# Mutational analysis of a minibinder against a multi-ubiquitin domain-containing protein

The target is a multi-ubiquitin domain-containing protein from Alphaproteobacteria.

Target sequence: MRELVDENPGNGPEDSRSAAPFVIDVADETFAFRRLPFDDPEVTAAQIAEAFGAHPLDQFKILQQLASGEIETKRPTETTDLREPGRERFFVVRSDRTFGFTVDGLSLEWPLPTIRGDHLRELARATDDHELVRVTPDGFEPVEDDETVSFTLAGTEEFRLEQRPDTVTVTYREDPFELERRVWTTEELMQVFGVPAGYKLDLIRPDGEFKELKPGQKIKVREGMAFTSHVPAGQSS

Starting binder sequence: MRRRRYGGDLTEEELDFIQTAFRIILRASGSPRRLRRNLRRFLRNLRRRMPGQSDAFLEAAERMAEEILEELR

Predicted complex (target, then binder):
């Protein structure tokens, strides 16, 4: 996977007619985005696909993700004005069709019958605070990052972004604690759990692994984590 | 779970750690086969991760694990 990254746009030339390149983000189905520069602010979808290396052009679908989040298929002759505010994303994917779906009512398309869950989250512009769910007649089903999501030509799949819970439940020596879903330090956890001075904090995994947490260690707490403590070796009666 | 005395070699703190860890593993293990595997893994890691503990401590932990497995048969 190759990626061109340009992080330094700010020190451009003097006026609006400068030769500074207009830049878009383009990827195939792997979501490996490349930043492609164009001198002409009005470019066709065909020019975008050609710059991305799509040959022969008629074997590819060219999709644009708009500032609204919607995705639409672009005809090869269709022009995009790169002077418009906000950078937009394009996908250039070998395919002969597209599959429609929605996220929170927003119309999206994808040119393959499947997509990975983590890529679907990215299309949906999900933040870390939101969970992507599929809407079914029986309720909401979470989409896992490593899941393969399937589309059909007959149906419009419907997804939503639901806010993740602010807290998780963990245990310390069998007592439940509700902790904020964030990164904690060993010391913060020891204080909340009331771990005695001189003790060490341990994370016990259900598979028999355990780990002593080091001073200053950062731990992202997750639902169901189980903690205990111990006195360092060499202490006795 | 039934409390036991295991010679005079374990401190109260050592005993409490072992019993608490075993309860966590017991609660999370859905079958006797999985419980046996998880307890044996814990015992292997105990020596590796707490290297200052005596052989008597590890031996007592092994005995306690076997008693748990026998009681659940």
């Amino acid at each position: 996977m190759r990626e061109l990254v340009d992080e330094n746009p700010g020190n451009g030339p003097e006026d609006s007619r400068s030769a500074a390149p207009f830049v878009i983000d383009v990827a195939d189905e792997t979501f490996a985005f490349r930043r492609l520069p164009f001198d002409d602010p009005e470019v066709t979808a065909a020019q975008i696909a050609e710059a991305f290396g799509a040959h022969p052009l008629d074997q590819f679908k060219i999709l644009q993700q708009l500032a609204s989040g919607e995705i639409e298929t672009k005809r090869p002759t269709e022009t995009t004005d790169l002077r418009e505010p906000g950078r937009e994303r394009f996908f250039v994917v070998r395919s002969d069709r597209t599959f429609g779906f929605t996220v929170d009512g927003l119309s999206l398309e994808w040119p393959l019958p499947t997509i990975r869950g983590d890529h679907l989250r990215e299309l949906a512009r999900a933040t870390d605070d939101h969970e992507l769910v599929r809407v079914t007649p029986d309720g909401f089903e979470p989409v896992e990052d490593d899941e393969t999501v399937s589309f059909t030509l007959a149906g419009t799949e419907e997804f939503r972004l639901e806010q993740r819970p602010d807290t998780v439940t963990v245990t310390y020596r069998e007592d439940p604690f509700e902790l904020e879903r964030r990164v904690w330090t060993t010391e913060e956890l020891m204080q909340v759990f009331g771990v005695p001075a001189g003790y060490k904090l341990d994370l016990i995994r259900p598979d028999g692994e355990f780990k002593e947490l080091k001073p200053g260690q950062k731990i992202k707490v997750r639902e169901g984590m189980a903690f205990t403590s111990h006195v360092p070796a060499g202490q006795s009666s | 779970m039934r409390r036991r005395r295991y010679g005079g070699d374990l401190t109260e703190e050592e005993l409490d750690f072992i019993q608490t860890a075993f309860r966590i593993i017991l609660r999370a293990s859905g079958s006797p086969r999985r419980l046996r595997r998880n307890l044996r893994r814990f015992l292997r890691n105990l020596r590796r991760r707490m290297p200052g503990q005596s052989d008597a401590f590890l031996e007592a932990a092994e005995r306690m694990a076997e008693e748990i497995l026998e009681e659940l048969r």

All structures are computer-generated, and the effects on binding are predicted from them rather than measured.

## The contact faces of helices 1 and 2

In step 1, mutating binder phenylalanine 17 to leucine greatly reduces predicted affinity. In the starting design, this helix 1 residue packs against target Asp202, Thr228 and His230. The mutant cannot be placed reliably on the target, which suggests that leucine is a poor substitute for a broad aromatic ring here. The starting design remains the parent, the design on which the next mutation is made.

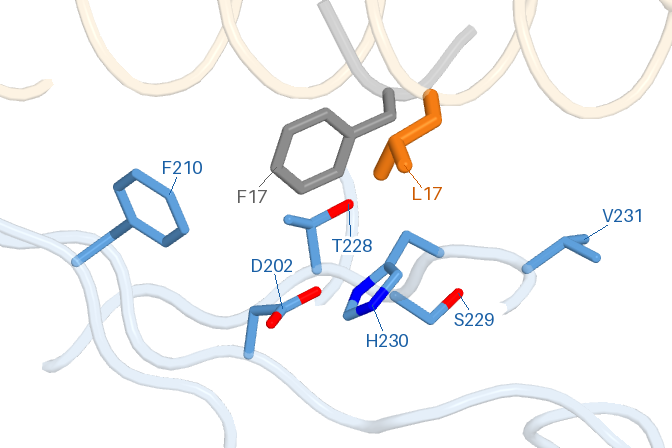
Phenylalanine 17 to leucine, overlaid on the parent's pose near target Asp202, Thr228 and His230, with the old side chain gray, the new one orange and target residues blue. Dashes in these pictures mark polar contacts in a single prediction; the text goes by what most predictions agree on, which may be fewer bonds.

In step 2, the binder carrying isoleucine 24 to tyrosine is predicted to bind less well than the parent. Ile24 rests on target Ile204 and Ala226. Tyrosine keeps these contacts and adds target Arg205 and Pro206, but binder Glu13 loses its packing against target Val231. The larger ring may disturb how the helix sits, and it is not kept.

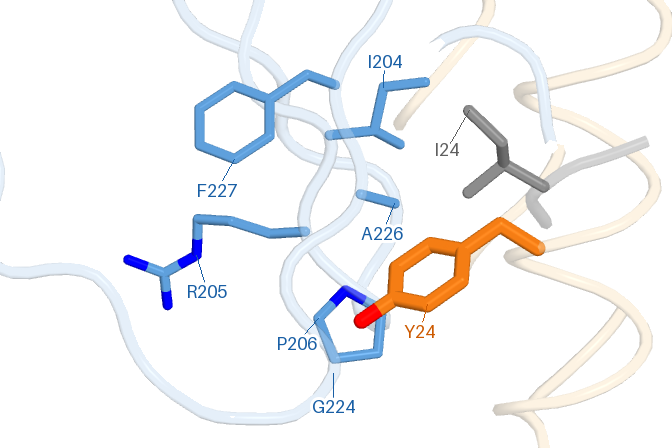
Isoleucine 24 to tyrosine, beside target Ile204, Arg205, Pro206 and Ala226.

Once binder asparagine 45 is changed to histidine in step 3, the modelled interaction is about as strong as the parent's. This helix 2 position still touches target Phe210 but no longer hydrogen-bonds to target Glu209. Binder Arg49 also loses its hydrogen bond to the Phe210 backbone, while binder Glu13 gains one to target Ser237, possibly in compensation. Asn45 stays.

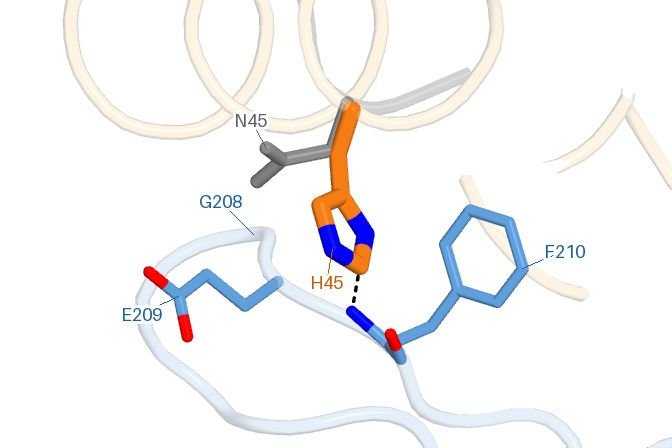
Asparagine 45 to histidine, with target Gly208, Glu209 and Phe210.

Step 4 changes binder alanine 28 to glycine, and the mutant outperforms the parent in predicted binding. Ala28, on helix 1, lies against target Pro206, which glycine only grazes. Binder Ile24 and Ile25 now reach that proline, and binder Arg41 gains a hydrogen bond to the target Asp207 backbone, although the backbone hydrogen bond between binder Phe42 and target Gly208 is lost. Removing the methyl group may let the target loop settle against the neighboring hydrophobic side chains. This design becomes the parent.

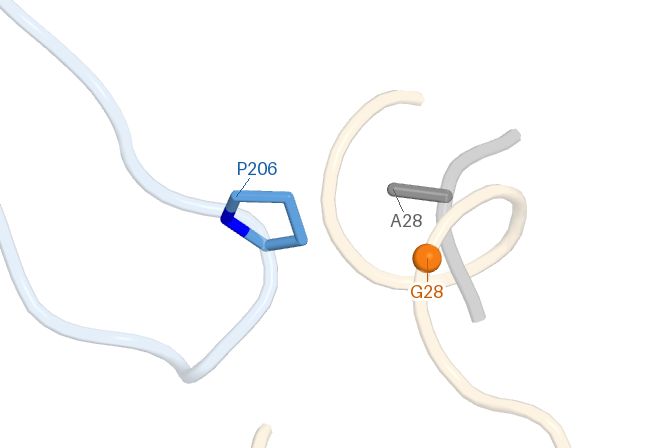
Alanine 28 to glycine, next to target Pro206.

With binder arginine 23 mutated to methionine in step 5, the hold on the target is expected to stay about the same. A salt bridge to target Glu174 gives way to simple packing against that residue. Ion pairs must repay the cost of shedding water, and this one may yield little net benefit. The parent is unchanged.

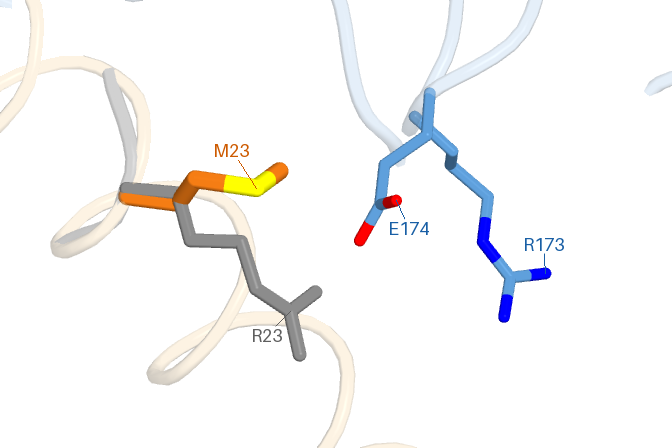
Arginine 23 to methionine, with target Arg173 and Glu174.

## Helix 2 and target Phe210

In step 6, the substitution of binder arginine 49 to glutamine is neutral for predicted affinity. The salt bridge to target Glu209 disappears, but glutamine keeps the hydrogen bond to the target Phe210 backbone and packs against that residue. Binder Thr20 also loses contact with target Arg173. The positive charge appears dispensable when an amide can donate the hydrogen bond. The mutation is not carried forward.

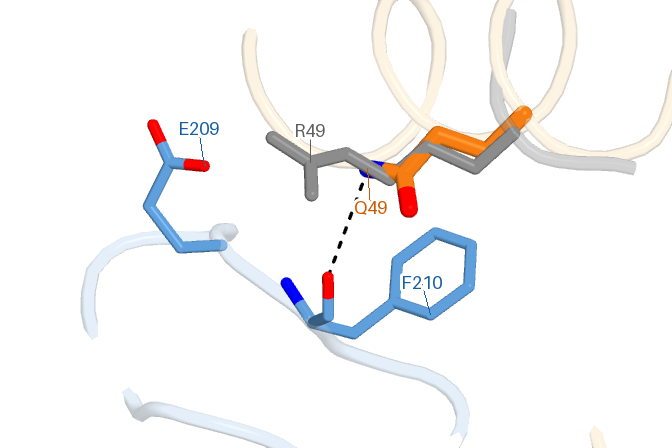
Arginine 49 to glutamine, with target Glu209 and Phe210.

In step 7, the binder carrying leucine 46 to histidine falls far below the parent in predicted binding. Both side chains contact target Phe210, and binder Gln53 loses a hydrogen bond to the target Val231 backbone. These contacts hardly explain so large a drop, but a polar imidazole plausibly suits this hydrophobic spot less well than leucine. Leu46 is retained.

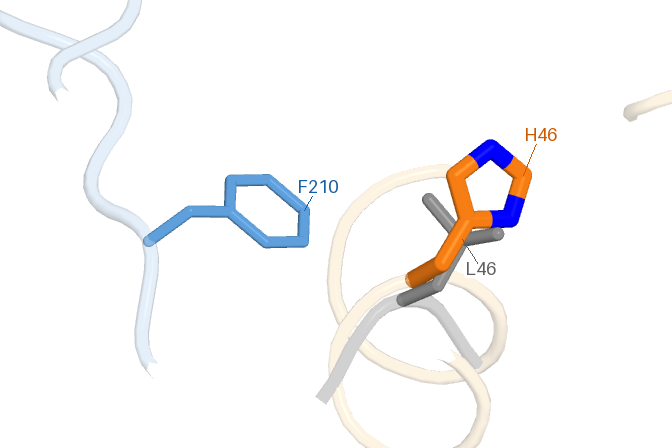
Leucine 46 to histidine, beside target Phe210.

Once binder phenylalanine 42 is changed to tyrosine in step 8, the modelled interaction is weakened. The ring still lies against target Gly208 and Phe210, and the losses appear on helix 1. Binder Glu13 gives up its hydrogen bond to target Tyr199 and its contact with target Val231, and binder Thr20 parts from target Thr228. Accommodating the hydroxyl may alter how the helices sit. Phe42 stays.

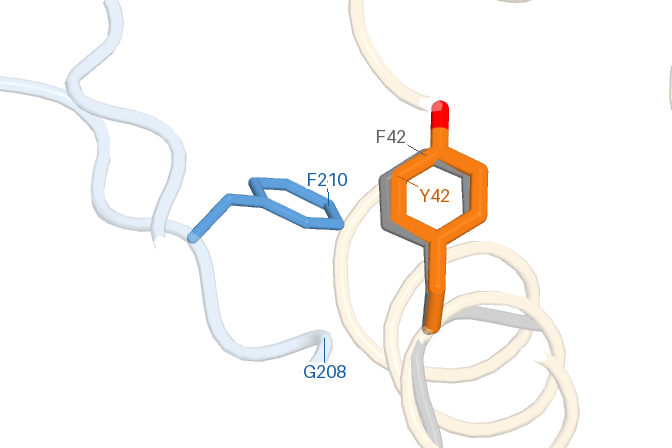
Phenylalanine 42 to tyrosine near target Gly208 and Phe210, with the parent overlaid on the new pose.

## Helix 1 and the surrounding strands and loops

Step 9 combines binder aspartate 16 to glutamate with isoleucine 24 to valine, and the pair outperforms the parent in predicted binding. Valine keeps the contacts with target Ile204, Pro206 and Ala226 and adds Arg205, while binder Phe17 gains contact with target Phe210. Glu16 touches target Arg173 without the former salt bridge and lies near the like charge of target Glu174, which loses its salt bridge to binder Arg27. Closer packing around the smaller valine may outweigh these electrostatic costs, but neither mutation is tested alone. Both pass into the new parent.

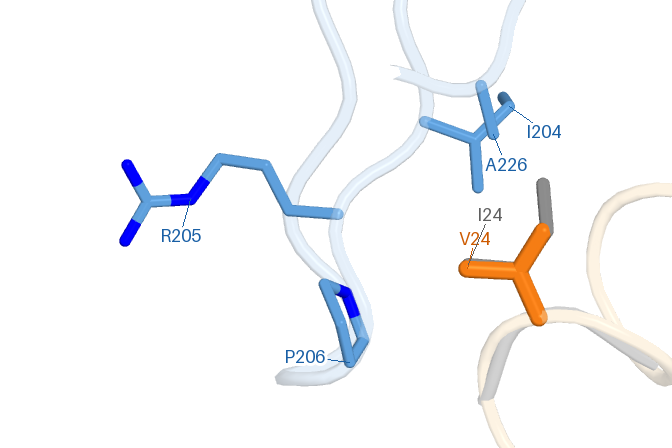
Isoleucine 24 to valine near target Ile204, Arg205, Pro206 and Ala226, with the earlier binder overlaid on the new pose.

With binder glycine 28 mutated to tyrosine and phenylalanine 42 to glutamine in step 10, the hold on the target is expected to loosen sharply. In the parent, Gly28 just brushes target Pro206, and Phe42 covers target Gly208 and Phe210. No dependable binding mode emerges for the mutant. Tyrosine may crowd the loop and glutamine may give up hydrophobic packing, though their effects cannot be separated. Neither is kept.

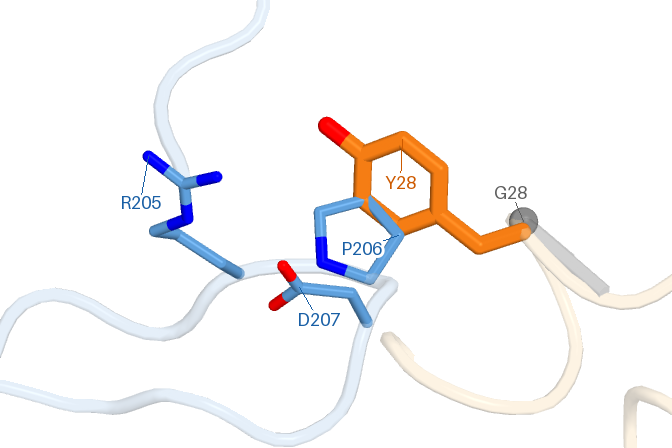
Glycine 28 to tyrosine, overlaid on the parent's pose near target Arg205, Pro206 and Asp207.

In step 11, mutating binder phenylalanine 17 to tryptophan leaves predicted affinity essentially unchanged. The indole preserves packing against target Ile204, Phe210 and Thr228 and hydrogen-bonds to Asp202. Binder Arg41 gains a salt bridge to target Glu209, while binder Glu13 loses contact with target Val231. The site seems to accept a larger aromatic ring without rewarding it, and Phe17 stays.

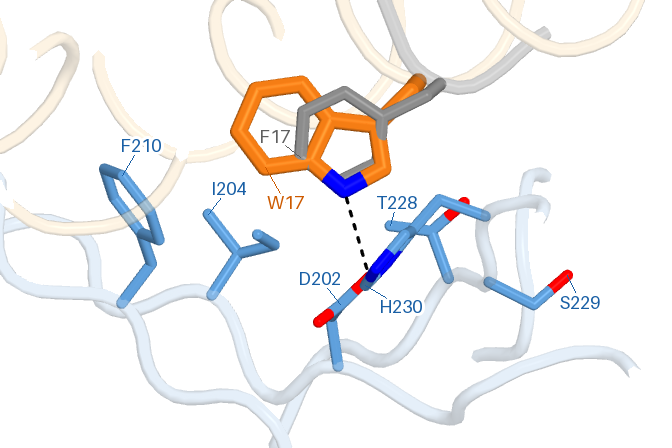
Phenylalanine 17 to tryptophan, among target Asp202, Ile204, Phe210 and Thr228.

In step 12, the binder carrying glutamate 16 to threonine matches the parent in predicted binding. Threonine still touches target Arg173 and removes the negative charge near target Glu174. This suggests that the repulsion costs little and that glutamate is not specifically required. The parent keeps Glu16.

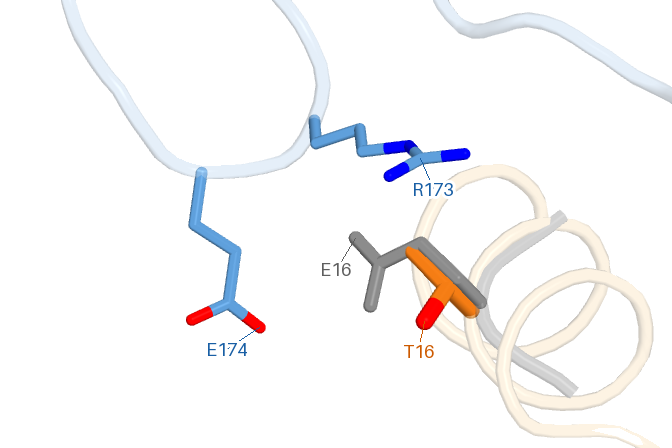
Glutamate 16 to threonine, with target Arg173 and Glu174.

Once binder glutamate 13 is changed to glutamine and glutamate 16 to lysine in step 13, the modelled interaction is undermined. Position 13 trades its contacts with target Tyr199 and Val231 for Glu174, and Lys16 leaves target Arg173 without finding a stable partner. The binder shifts, with its Phe17 moving from target Asp202 and Phe210 toward Arg173 and Glu174, and its Thr20 leaving target Thr228. A new salt bridge from binder Arg41 to target Glu209 apparently fails to compensate. Neither mutation can be blamed individually, and both are dropped.

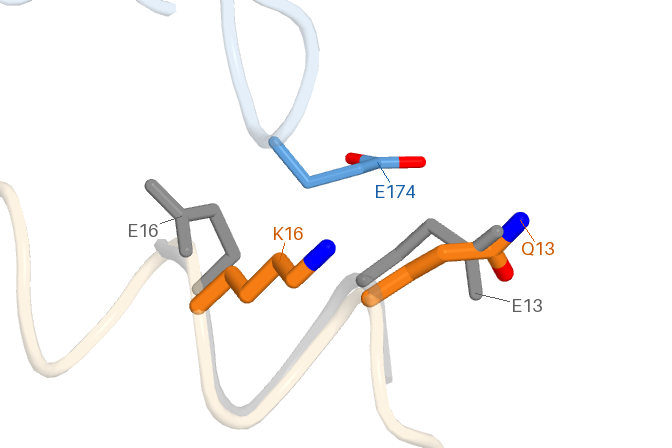
Glutamate 13 to glutamine and glutamate 16 to lysine near target Glu174, with the parent overlaid on the new pose.

## Arginines facing the target's acidic residues

Step 14 pairs binder arginine 23 to methionine with arginine 49 to glutamine, and predicted binding is level with the parent's. In this parent, Arg23 hydrogen-bonds to the target Arg173 backbone and touches Glu174, whereas methionine makes no lasting contact. Gln49 again gives up the salt bridge to target Glu209 but keeps the contacts with Phe210. Binder Glu13 loses its hydrogen bond to target Tyr199. Both arginines appear replaceable, as in steps 5 and 6, but the parent stands.

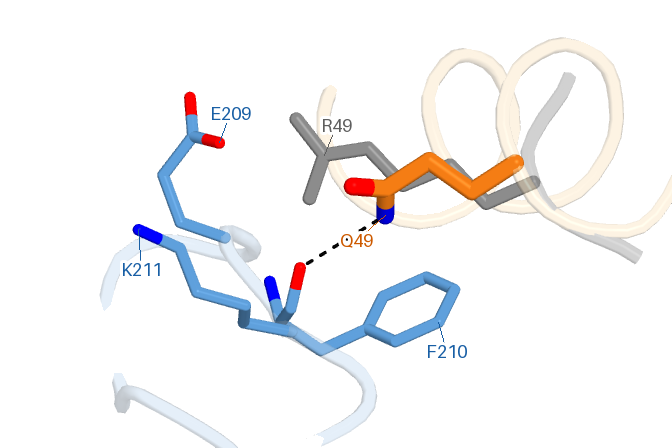
Arginine 49 to glutamine, with target Glu209, Phe210 and Lys211.

With binder arginine 41 mutated to glutamine in step 15, the grip on the target is expected to hold steady. Arginine forms a salt bridge with target Asp207 and a hydrogen bond to its backbone. Glutamine loses these but stays against target Gly208 and hydrogen-bonds to Glu209, which may offset the loss. Arg41 is retained.

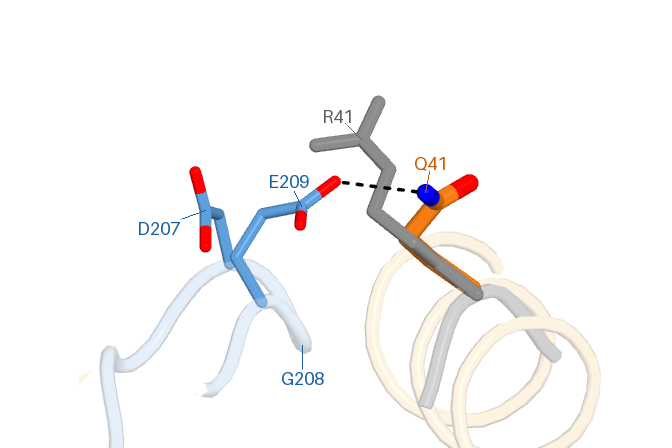
Arginine 41 to glutamine, with target Asp207, Gly208 and Glu209.

## The target's strand surface and its edges

In step 16, the substitution of binder phenylalanine 17 to arginine severely reduces predicted affinity. Phe17 lies against target Asp202, Ile204, Phe210 and Thr228, whereas the mutant has no well-defined position on the target. Arginine could in principle pair with Asp202, but aromatic packing seems to matter more here than complementary charge. The mutation is discarded.

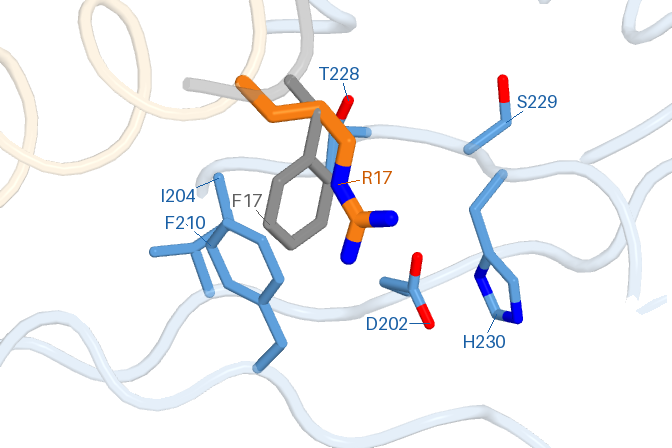
Phenylalanine 17 to arginine, overlaid on the parent's pose near target Asp202, Ile204, Phe210 and Thr228.

In step 17, the binder carrying phenylalanine 17 to tyrosine is predicted to bind about as well as the parent. Tyrosine hydrogen-bonds to target Asp202, keeps Ile204 and Thr228, and touches Ser229 and His230 in place of Phe210. Binder Glu13 loses contact with target Val231. As with tryptophan, an aromatic ring appears sufficient, and the added hydrogen bond brings no net gain. Phe17 stays.

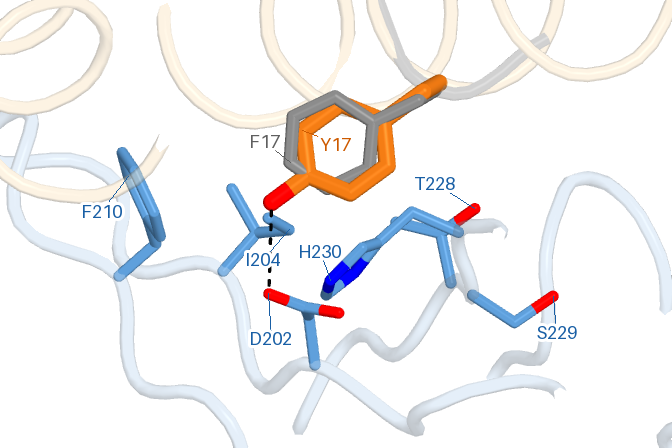
Phenylalanine 17 to tyrosine, among target Asp202, Ile204, Thr228, Ser229 and His230.

Once binder asparagine 38 is changed to arginine and glutamine 53 to phenylalanine in step 18, the modelled interaction is greatly weakened. Arg38 still touches target Asp207 but lacks the asparagine's hydrogen bond to the backbone of target Pro206, and binder Ile25 loses contact with that proline. In the binder loop, Phe53 packs against target His230, which glutamine only skims. Loosening around Pro206 is a plausible cause, although the mutations are not tested separately. Neither is kept.

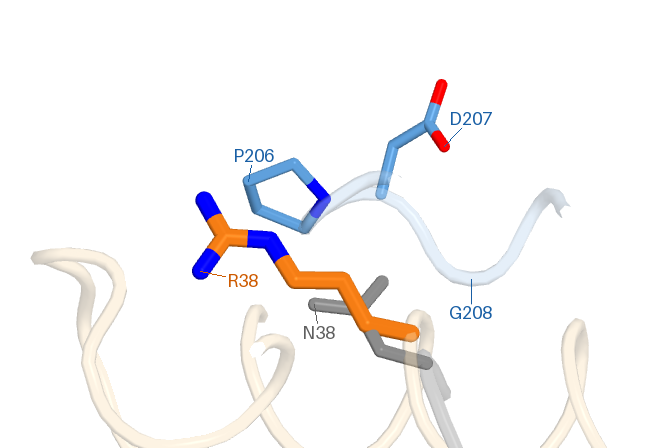
Asparagine 38 to arginine, with target Pro206, Asp207 and Gly208.

## The interface as a whole

The best design is that of step 9, carrying aspartate 16 to glutamate, isoleucine 24 to valine and alanine 28 to glycine. It is predicted to bind far better than the starting design, and its interface is modelled with confidence.

Final binder sequence: MRRRRYGGDLTEEELEFIQTAFRVILRGSGSPRRLRRNLRRFLRNLRRRMPGQSDAFLEAAERMAEEILEELR

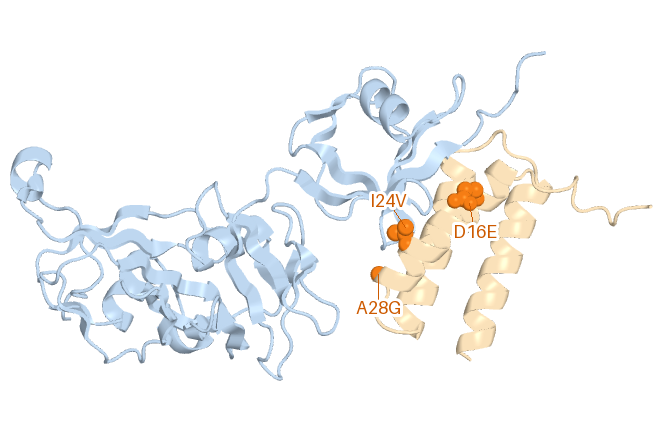
The final complex, with the target pale blue, the binder pale orange and the side chains that differ from the start as orange spheres.

The predictions favor a hydrophobic center over target Ile204 and Phe210. At binder position 17, phenylalanine, tyrosine and tryptophan serve about equally, whereas leucine and arginine fare far worse. Against target Phe210, binder Phe42 and Leu46 are preferred to the more polar replacements tried.

Near target Pro206, the predictions favor small side chains: glycine at binder position 28 and a compact aliphatic residue rather than tyrosine at 24, although valine's benefit is seen only together with Glu16. Binder Asn38 and Glu13, which hydrogen-bond to target Pro206 and Tyr199 respectively, seem worth keeping, on the evidence of paired mutations only.

Binder positions 16, 23, 41, 45 and 49 accept the largely uncharged replacements tried with little predicted change, so their individual salt bridges and hydrogen bonds appear secondary. The changes to avoid are loss of the aromatic ring at 17, added polarity at 42 or 46, and extra bulk beside the target's Pro206 loop.